# A minibinder for a Pseudomonas carbohydrate-binding module protein

The target is a glycosyl hydrolase family 98 putative carbohydrate-binding module domain-containing protein from an unclassified Pseudomonas, possibly just one domain of it.

Target sequence: MNTKLIDETTFDEEEWNGWYADSAYPMEIVKQGSRYYAQPGPTSPSAIAVLTKHFSLKHGEEHLFQLRYKATVDAWYTLYFDQRTLTSVELKKTSEATISVPFKLVESEGGPGSLRIQIQPPPDSRNDAVAIDTLYLAAVSR

Starting binder: MTPEEKEIRRQAQANTPMAKHGLKELENANDPEARELKRQIEEALDNIAKGLDLAEAAYILYKVYWAVKKR

Predicted structure:
């Protein structure tokens, strides 16, 4: 099994690397120790985190998307390609975890499209309740 | 479809499996609070299926799911 890196975002130096926030849910990058995290901004009306990045991916090829995060509460994680849900699962509170989502695009999805992550902690959560350390995308060959 | 409408539909789509997980957690509960939470989830899911009040329904699913989890 071989992986070919397509994109890795660590938010180091407050770099978004093409990820962008929905204007309804402003995001910020904060430094904590030697690590940088993307999280809802202090002016966001909620602790919901939404980030989108555009990619041009091949249909039929298996991909792997990884989210590395920390969380002081449980939260609900949804990953989309365009309008299709690739996963929708609970994240458990943790000091650090990585969740991996394998996916394959159908023929109509090949070429330009977007990945969107959405993390929904409880409504009354602090804006730092879930913080994203790394977003990683690779193609996987057999 | 406008970007706003696409976002509302994504939220409704995302919150449907979350809400269904909440119904499963309530499946053996029969107290008045559990019955009301189930009713709210079922009504909001029905509205989503009919394409009615999608933004409101998606928001209700989100709030009610976390109310279930607090139990």
């Amino acid at each position: 099994m071989n992986t070919k890196l397509i994109d890795e975002t660590t938010f180091d130096e407050e770099e978004w690397n093409g990820w962008y926030a929905d204007s309804a849910y402003p995001m910020e990058i904060v430094k904590q120790g030697s690590r940088y995290y993307a999280q809802p901004g202090p002016t966001s009306p909620s602790a919901i985190a939404v980030l989108t990045k555009h990619f041009s991916l091949k249909h039929g090829e298996e991909h792997l998307f990884q989210l590395r995060y920390k969380a002081t509460v449980d939260a609900w994680y949804t990953l989309y390609f365009d309008q299709r849900t690739l996963t929708s699962v609970e994240l458990k509170k943790t000091s650090e975890a990585t969740i991996s989502v394998p996916f394959k695009l159908v023929e109509s999805e090949g070429g330009p499209g977007s990945l969107r992550i959405q993390i929904q902690p409880p409504p009354d959560s602090r804006n730092d309740a879930v913080a994203i350390d790394t977003l990683y995308l690779a193609a996987v060959s057999r | 479809m406008t970007p706003e409408e696409k976002e509302i539909r994504r939220q409704a789509q995302a919150n449907t499996p979350m809400a269904k997980h909440g119904l499963k957690e309530l499946e053996n509960a029969n107290d008045p609070e559990a019955r009301e939470l189930k009713r709210q989830i079922e009504e909001a899911l029905d509205n989503i299926a009919k394409g009615l009040d999608l933004a409101e329904a998606a928001y209700i699913l989100y709030k009610v799911y976390w109310a279930v989890k607090k139990r």

Every structure and every effect on binding described here comes from computation, not experiment.

## Helix 3 against W76 and the proline loop

Round 1: what does Y65F do to the starting binder?

Result: Predicted binding is about the same, so the starting binder remains the working design. On helix 3, phenylalanine rests against the target's W76 just as tyrosine does, suggesting that the hydroxyl adds little.

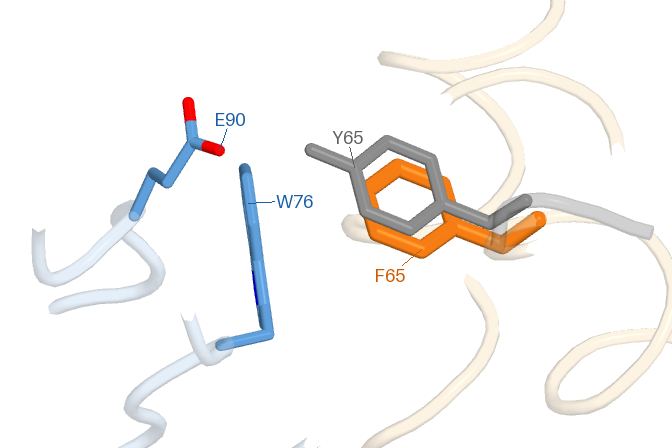
Y65F beside target W76 and E90, with the old side chain gray, the new one orange and the target's residues blue. These views use one predicted model apiece and draw its polar contacts as dashes; a bond that most other predictions lack is treated as absent in the text.

Round 2: how does Y62F+K63R fare?

Result: The pair is predicted to bind worse and is dropped. Binder Y62 lies against target I48, Q120 and P123 and hydrogen-bonds to the backbone of P121. Phenylalanine, lacking the hydroxyl, loses that bond and the I48 contact. These losses may outweigh the closer packing of binder R63 on P123, although neither replacement is tested alone.

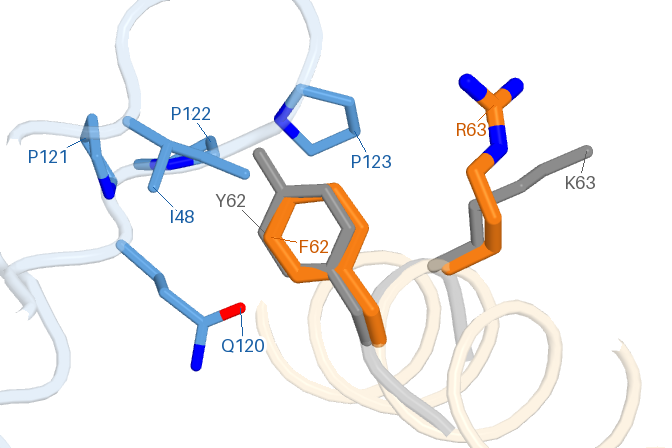
Y62F+K63R with target I48, Q120 and P121 to P123.

## Contacts around the target's Y80, W76 and P123

Round 3: what happens with R10W+H21K on helix 1?

Result: This design is predicted to bind better and becomes the working design. Binder R10 sits uncomfortably near another positive charge, target R116. Tryptophan removes that repulsion, still packs on Y80, Q83 and R116, and trades a hydrogen bond to Q83 for one to the backbone of D82. Binder K21 keeps histidine's contact with target W76 and adds a salt bridge to E90. Either replacement, or both, could account for the gain.

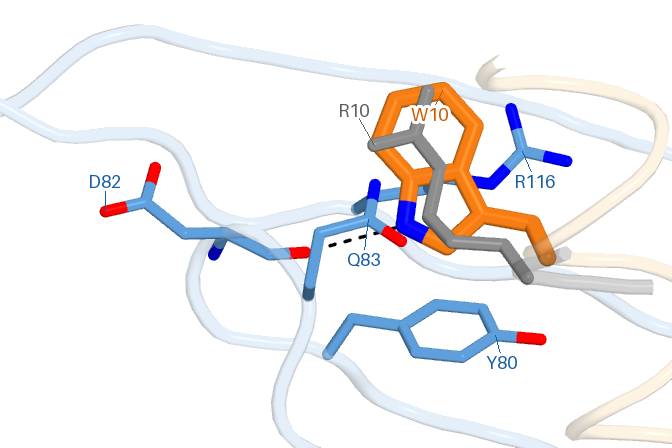
R10W among target Y80, D82, Q83 and R116.

Round 4: what is the effect of Q13F+W66Y?

Result: It is predicted to bind far worse, with no reliable placement on the target, and is discarded. In the working design, binder Q13 hydrogen-bonds to target T85 and the backbone of Q83, which a phenylalanine side chain cannot do. Binder W66 spreads across target D74, A75 and P121 to P123, a surface that tyrosine may be too small to cover. The new contacts are unknown.

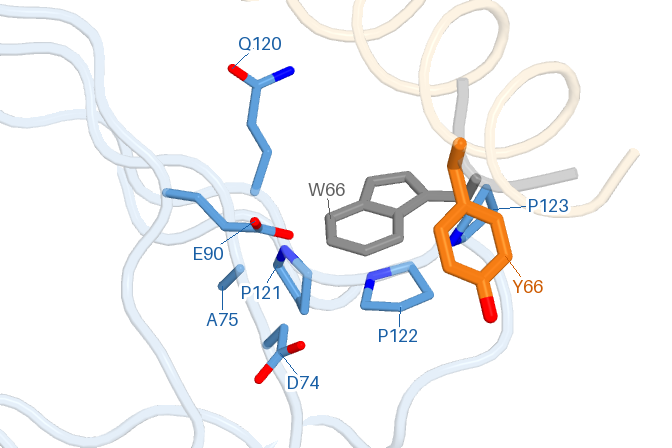
W66Y with target D74, A75, E90 and Q120 to P123.

Round 5: how does W10F+A14P compare?

Result: Predicted binding is far worse, and the working design stays. Phenylalanine preserves the packing at binder position 10 but has no ring NH to bond with the backbone of target D82. Proline at 14 touches target T78 and Y80 but loses alanine's backbone hydrogen bond to Y80, and it may strain helix 1. Binder Q11 also loses its bond to target Q118.

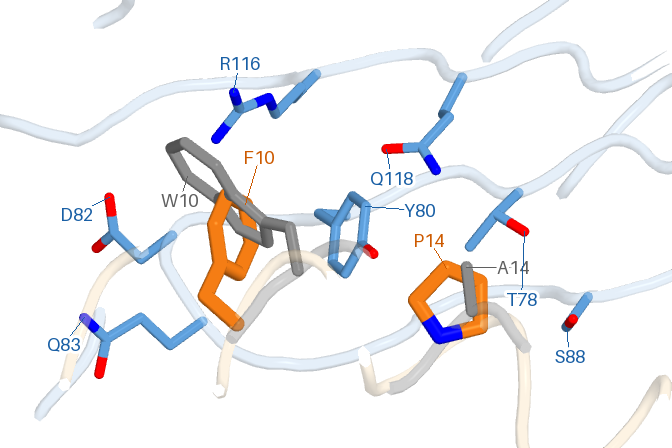
W10F+A14P near target T78, Y80, D82, Q83 and R116.

Round 6: what comes of R9F+Y62M?

Result: The pair is predicted to bind far worse and is set aside. Binder R9 only grazes target Q83, and F9 finds no lasting partner. Methionine at 62 still reaches target Q120 and P123 but gives up I48 and the bond to the P121 backbone. This repeats the losses of round 2 and points, tentatively, to the tyrosine.

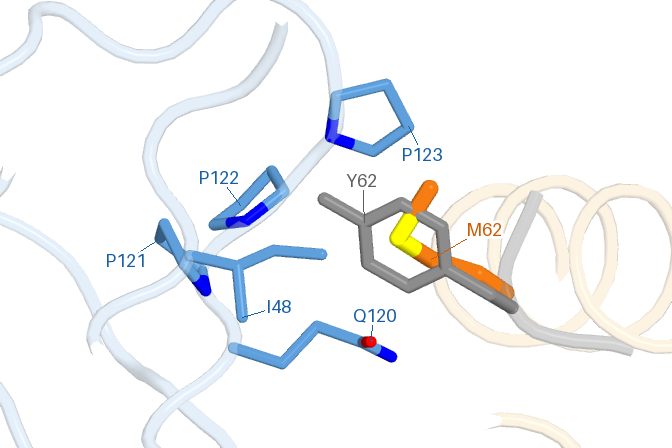
Y62M with target I48, Q120 and P121 to P123.

Round 7: what does K21L do on its own?

Result: It is predicted to bind far worse, so lysine stays. Leucine still packs against target W76 but cannot form the salt bridge to E90, and binder W10 loses its packing on target Q83. A long side chain with a charged tip may suit this spot better than a purely hydrophobic one.

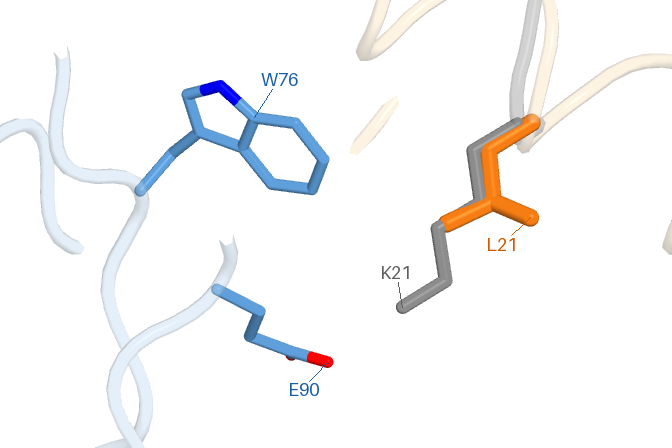
K21L beside target W76 and E90.

## The interface rim and neighboring positions

Round 8: what follows from P17G in helix 1?

Result: The binder is predicted to bind better, and the replacement is carried forward. Proline and glycine both only brush target W76 and S88. The new contacts appear earlier in the helix, where binder E7 packs on target Y25 and Q11 hydrogen-bonds to it. Removing a rigid proline may let the helix settle differently against the target.

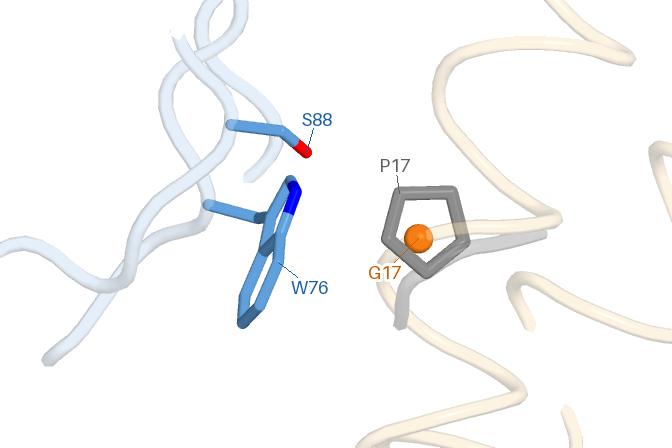
P17G near target W76 and S88.

Round 9: how does Y65W+K70S perform?

Result: The pair is predicted to bind far worse and is not kept. Tryptophan at binder position 65 packs on target W76, as tyrosine does, while serine at 70 loses lysine's salt bridge to target D124. A new bridge from binder K69 to target D74 does not appear to compensate. The lost charge or the bulkier ring could be responsible.

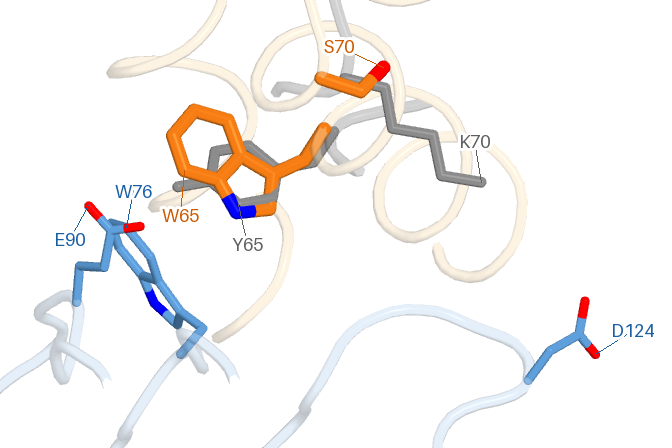
Y65W+K70S with target W76, E90 and D124.

Round 10: what about R9K+Y62I?

Result: This variant is predicted to bind far worse, has no dependable bound structure, and is dropped. Lysine preserves the charge at binder position 9, which hardly meets the target. Isoleucine at 62 removes both the ring and the hydroxyl that tyrosine presents to the target's proline loop, making it the likelier cause, though it is not isolated.

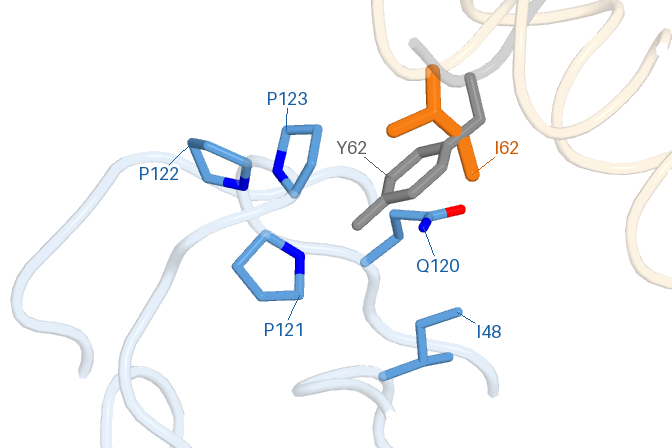
Y62I with target I48, Q120 and P121 to P123.

Round 11: what does K6H change?

Result: Predicted binding is far worse, and K6 is retained. Both side chains make only glancing contact with target Q83. Binder W10 loses its packing on Q83, but the contacts do not really explain so large a drop.

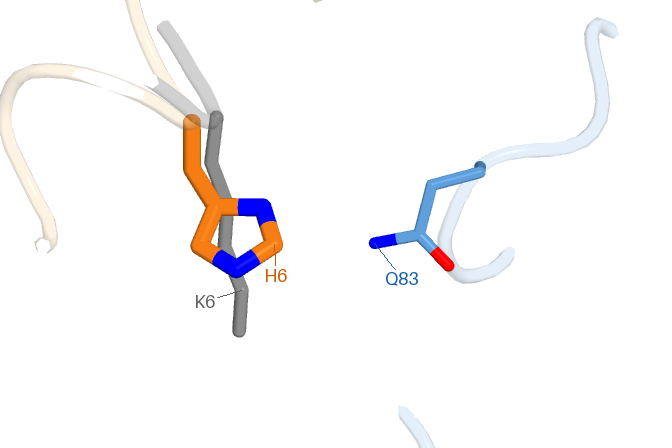
K6H beside target Q83.

Round 12: how does E7D+A14M fare?

Result: It is predicted to bind far worse, with an uncertain binding position, so the working design stands. Binder E7 packs on target Y25 and forms a salt bridge with R116, which the shorter aspartate might not reach. Binder A14 sits close against target T78 and Y80, where methionine may lack room.

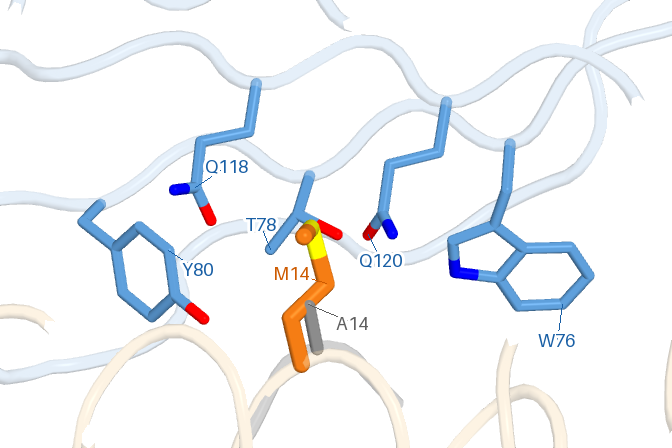
A14M among target W76, T78, Y80, Q118 and Q120.

Round 13: what does the charge reversal E27K do?

Result: Predicted binding is essentially unchanged, and the replacement is not adopted. Neither side chain at this helix 1 position holds a contact with the target, which probably explains the indifference to charge.

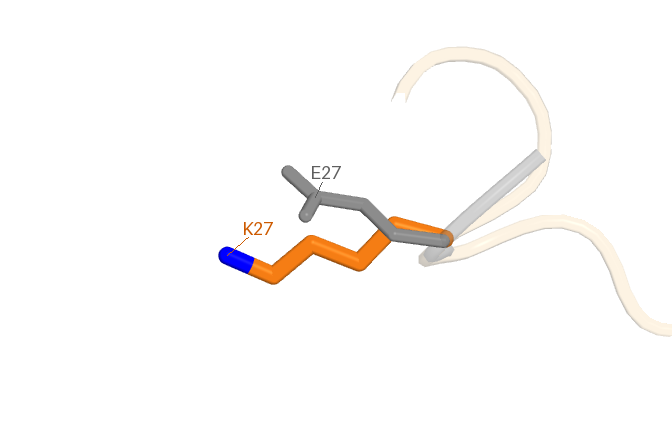
E27K, with no target residue close enough to be drawn.

## The two helices along the target's strands

Round 14: what happens with N15G+Y65F?

Result: The pair is predicted to bind better and becomes the working design. Glycine at binder position 15 gives up asparagine's hydrogen bond to target Q120, while F65 keeps the packing on W76. Binder K6 now packs on target Q83, and Q13 gains a bond to the backbone of T85.

Meanwhile, binder E7 and A14 lose their packing on target Y25 and T78, respectively. The bridge from binder K21 to target E90 also disappears, so it may not be the whole explanation for round 7. Helix 1 seems to adjust its fit. Y65F alone makes little difference in round 1, hinting at a role for N15G, but that comparison uses an earlier design.

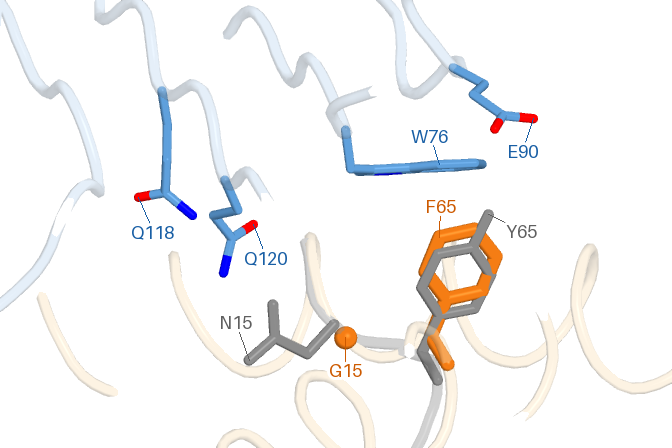
N15G+Y65F with target W76, E90, Q118 and Q120.

Round 15: what is the effect of A19G?

Result: It is predicted to bind about as well as the working design, which keeps its alanine. Neither residue at this helix 1 position has a persistent target contact, so the methyl group seems to matter little to the interface.

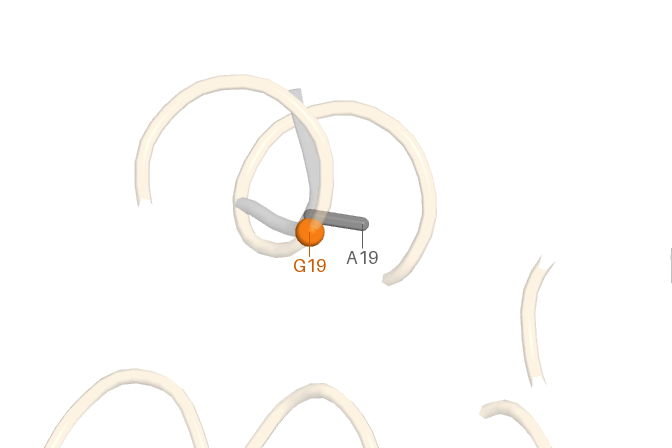
A19G, with no target residue near enough to be shown.

Round 16: how does Q11N+A14G compare?

Result: Predicted binding is far worse, and both replacements are discarded. Binder Q11 hydrogen-bonds to target Y25 and Q118, whereas the shorter asparagine reaches only Q118. Glycine at 14 makes a backbone bond to target Y80 but lacks alanine's light contacts across the strands. Binder E7 also loses its links to target Y25 and R116, so a weakened polar network may contribute.

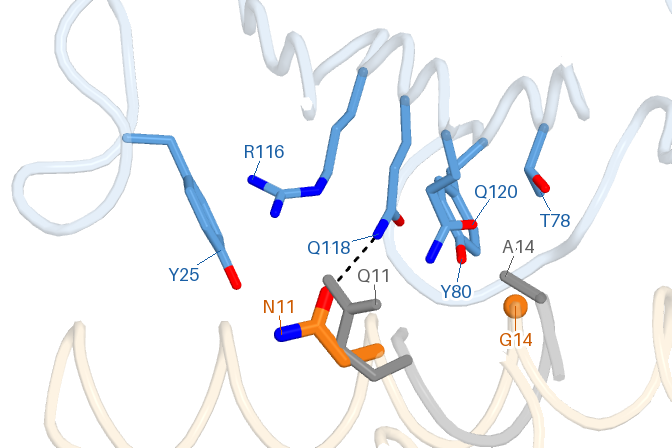
Q11N+A14G with target Y25, T78, Y80, R116, Q118 and Q120.

Round 17: what comes of M18N+K21W?

Result: The variant is predicted to bind far worse, cannot be placed with confidence, and is dropped. Binder M18 and K21 both lay long, flexible side chains against target W76. Short, polar asparagine may cover that ring poorly, and tryptophan may crowd it, but the two effects cannot be separated.

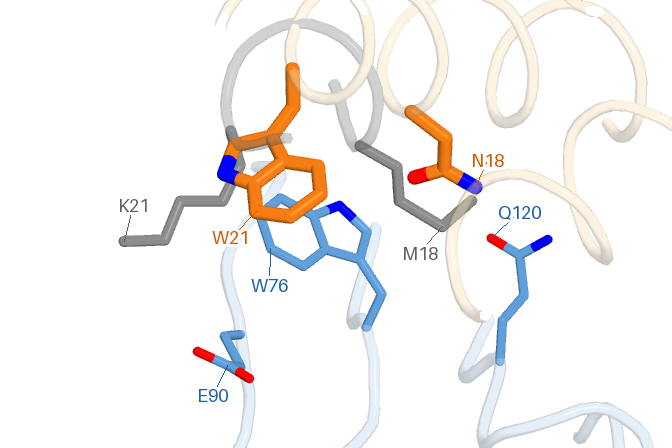
M18N+K21W around target W76, E90 and Q120.

Round 18: what does Q13Y+Y62L do?

Result: It is predicted to bind far worse, with no trustworthy model of the complex, and is not kept. Tyrosine at binder position 13 probably cannot reproduce glutamine's hydrogen bonds to target Q83 and T85. Leucine at 62 has no hydroxyl to offer the backbone of target P121. Either loss could matter.

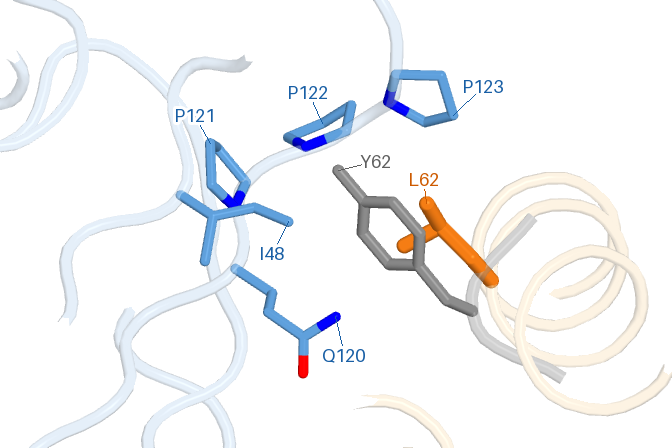
Y62L with target I48, Q120 and P121 to P123.

Round 19: how does E7V+K21L fare?

Result: The pair is predicted to bind far worse, leaving the working design in place. Valine at binder position 7 packs on target Y25 and avoids the negative charge of D22, but forfeits the hydrogen bond to Y25 and the salt bridge to R116. L21 still touches target W76, while binder Q13 loses its bonds to target T85. K21L alone is already unfavorable in round 7, so the share due to E7V is unclear.

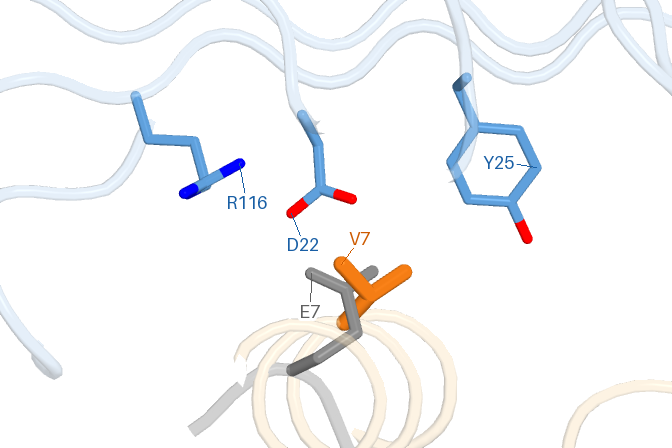
E7V near target D22, Y25 and R116.

## What the target wants from a binder

The best design is that of round 14, carrying R10W+N15G+P17G+H21K+Y65F. It is predicted to bind far better than the starting binder, and its interface is modelled with confidence.

Final binder: MTPEEKEIRWQAQAGTGMAKKGLKELENANDPEARELKRQIEEALDNIAKGLDLAEAAYILYKVFWAVKKR

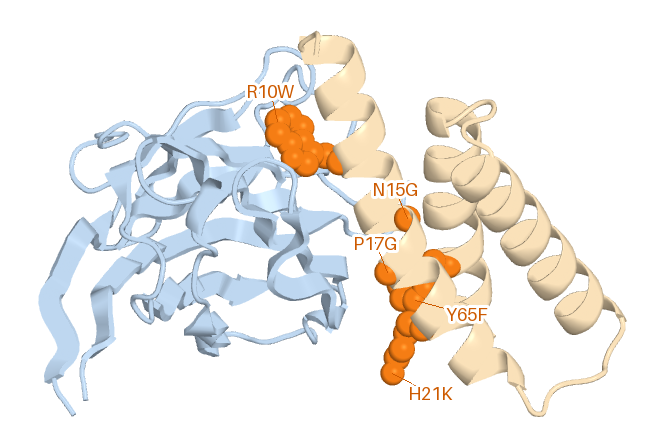
The whole final complex, with the target pale blue, the binder pale orange and the side chains that differ from the start as orange spheres.

On helix 3, the predictions favor aromatic residues against the target's proline loop. Binder Y62 offers a ring for packing and a hydroxyl for the P121 backbone, while W66 covers D74, A75 and P121 to P123. Every variant replacing either is predicted to bind worse, though each includes a second replacement. Target W76 is met by binder M18, K21 and a phenylalanine or tyrosine at 65, and binder K69 pairs with target E90.

On helix 1, the predictions favor tryptophan at 10, against target Y80, Q83 and R116 and bonded to the D82 backbone. Around it they favor polar side chains with enough reach: binder E7 for target Y25 and R116, Q11 for Y25 and Q118, and Q13 for Q83 and T85. Alanine appears to suit the close fit at 14. Glycine is preferred to proline at 17 and features in the improved pair at 15, while positions 19 and 27 tolerate the replacements tried.

The clearest things to avoid, each predicted to weaken binding sharply on its own, are leucine at binder position 21 and histidine at 6. With less certainty, the predictions also argue against proline, methionine or glycine at 14, aromatic rings at 13, shorter side chains at 7 and 11, and losing the positive charge at 70.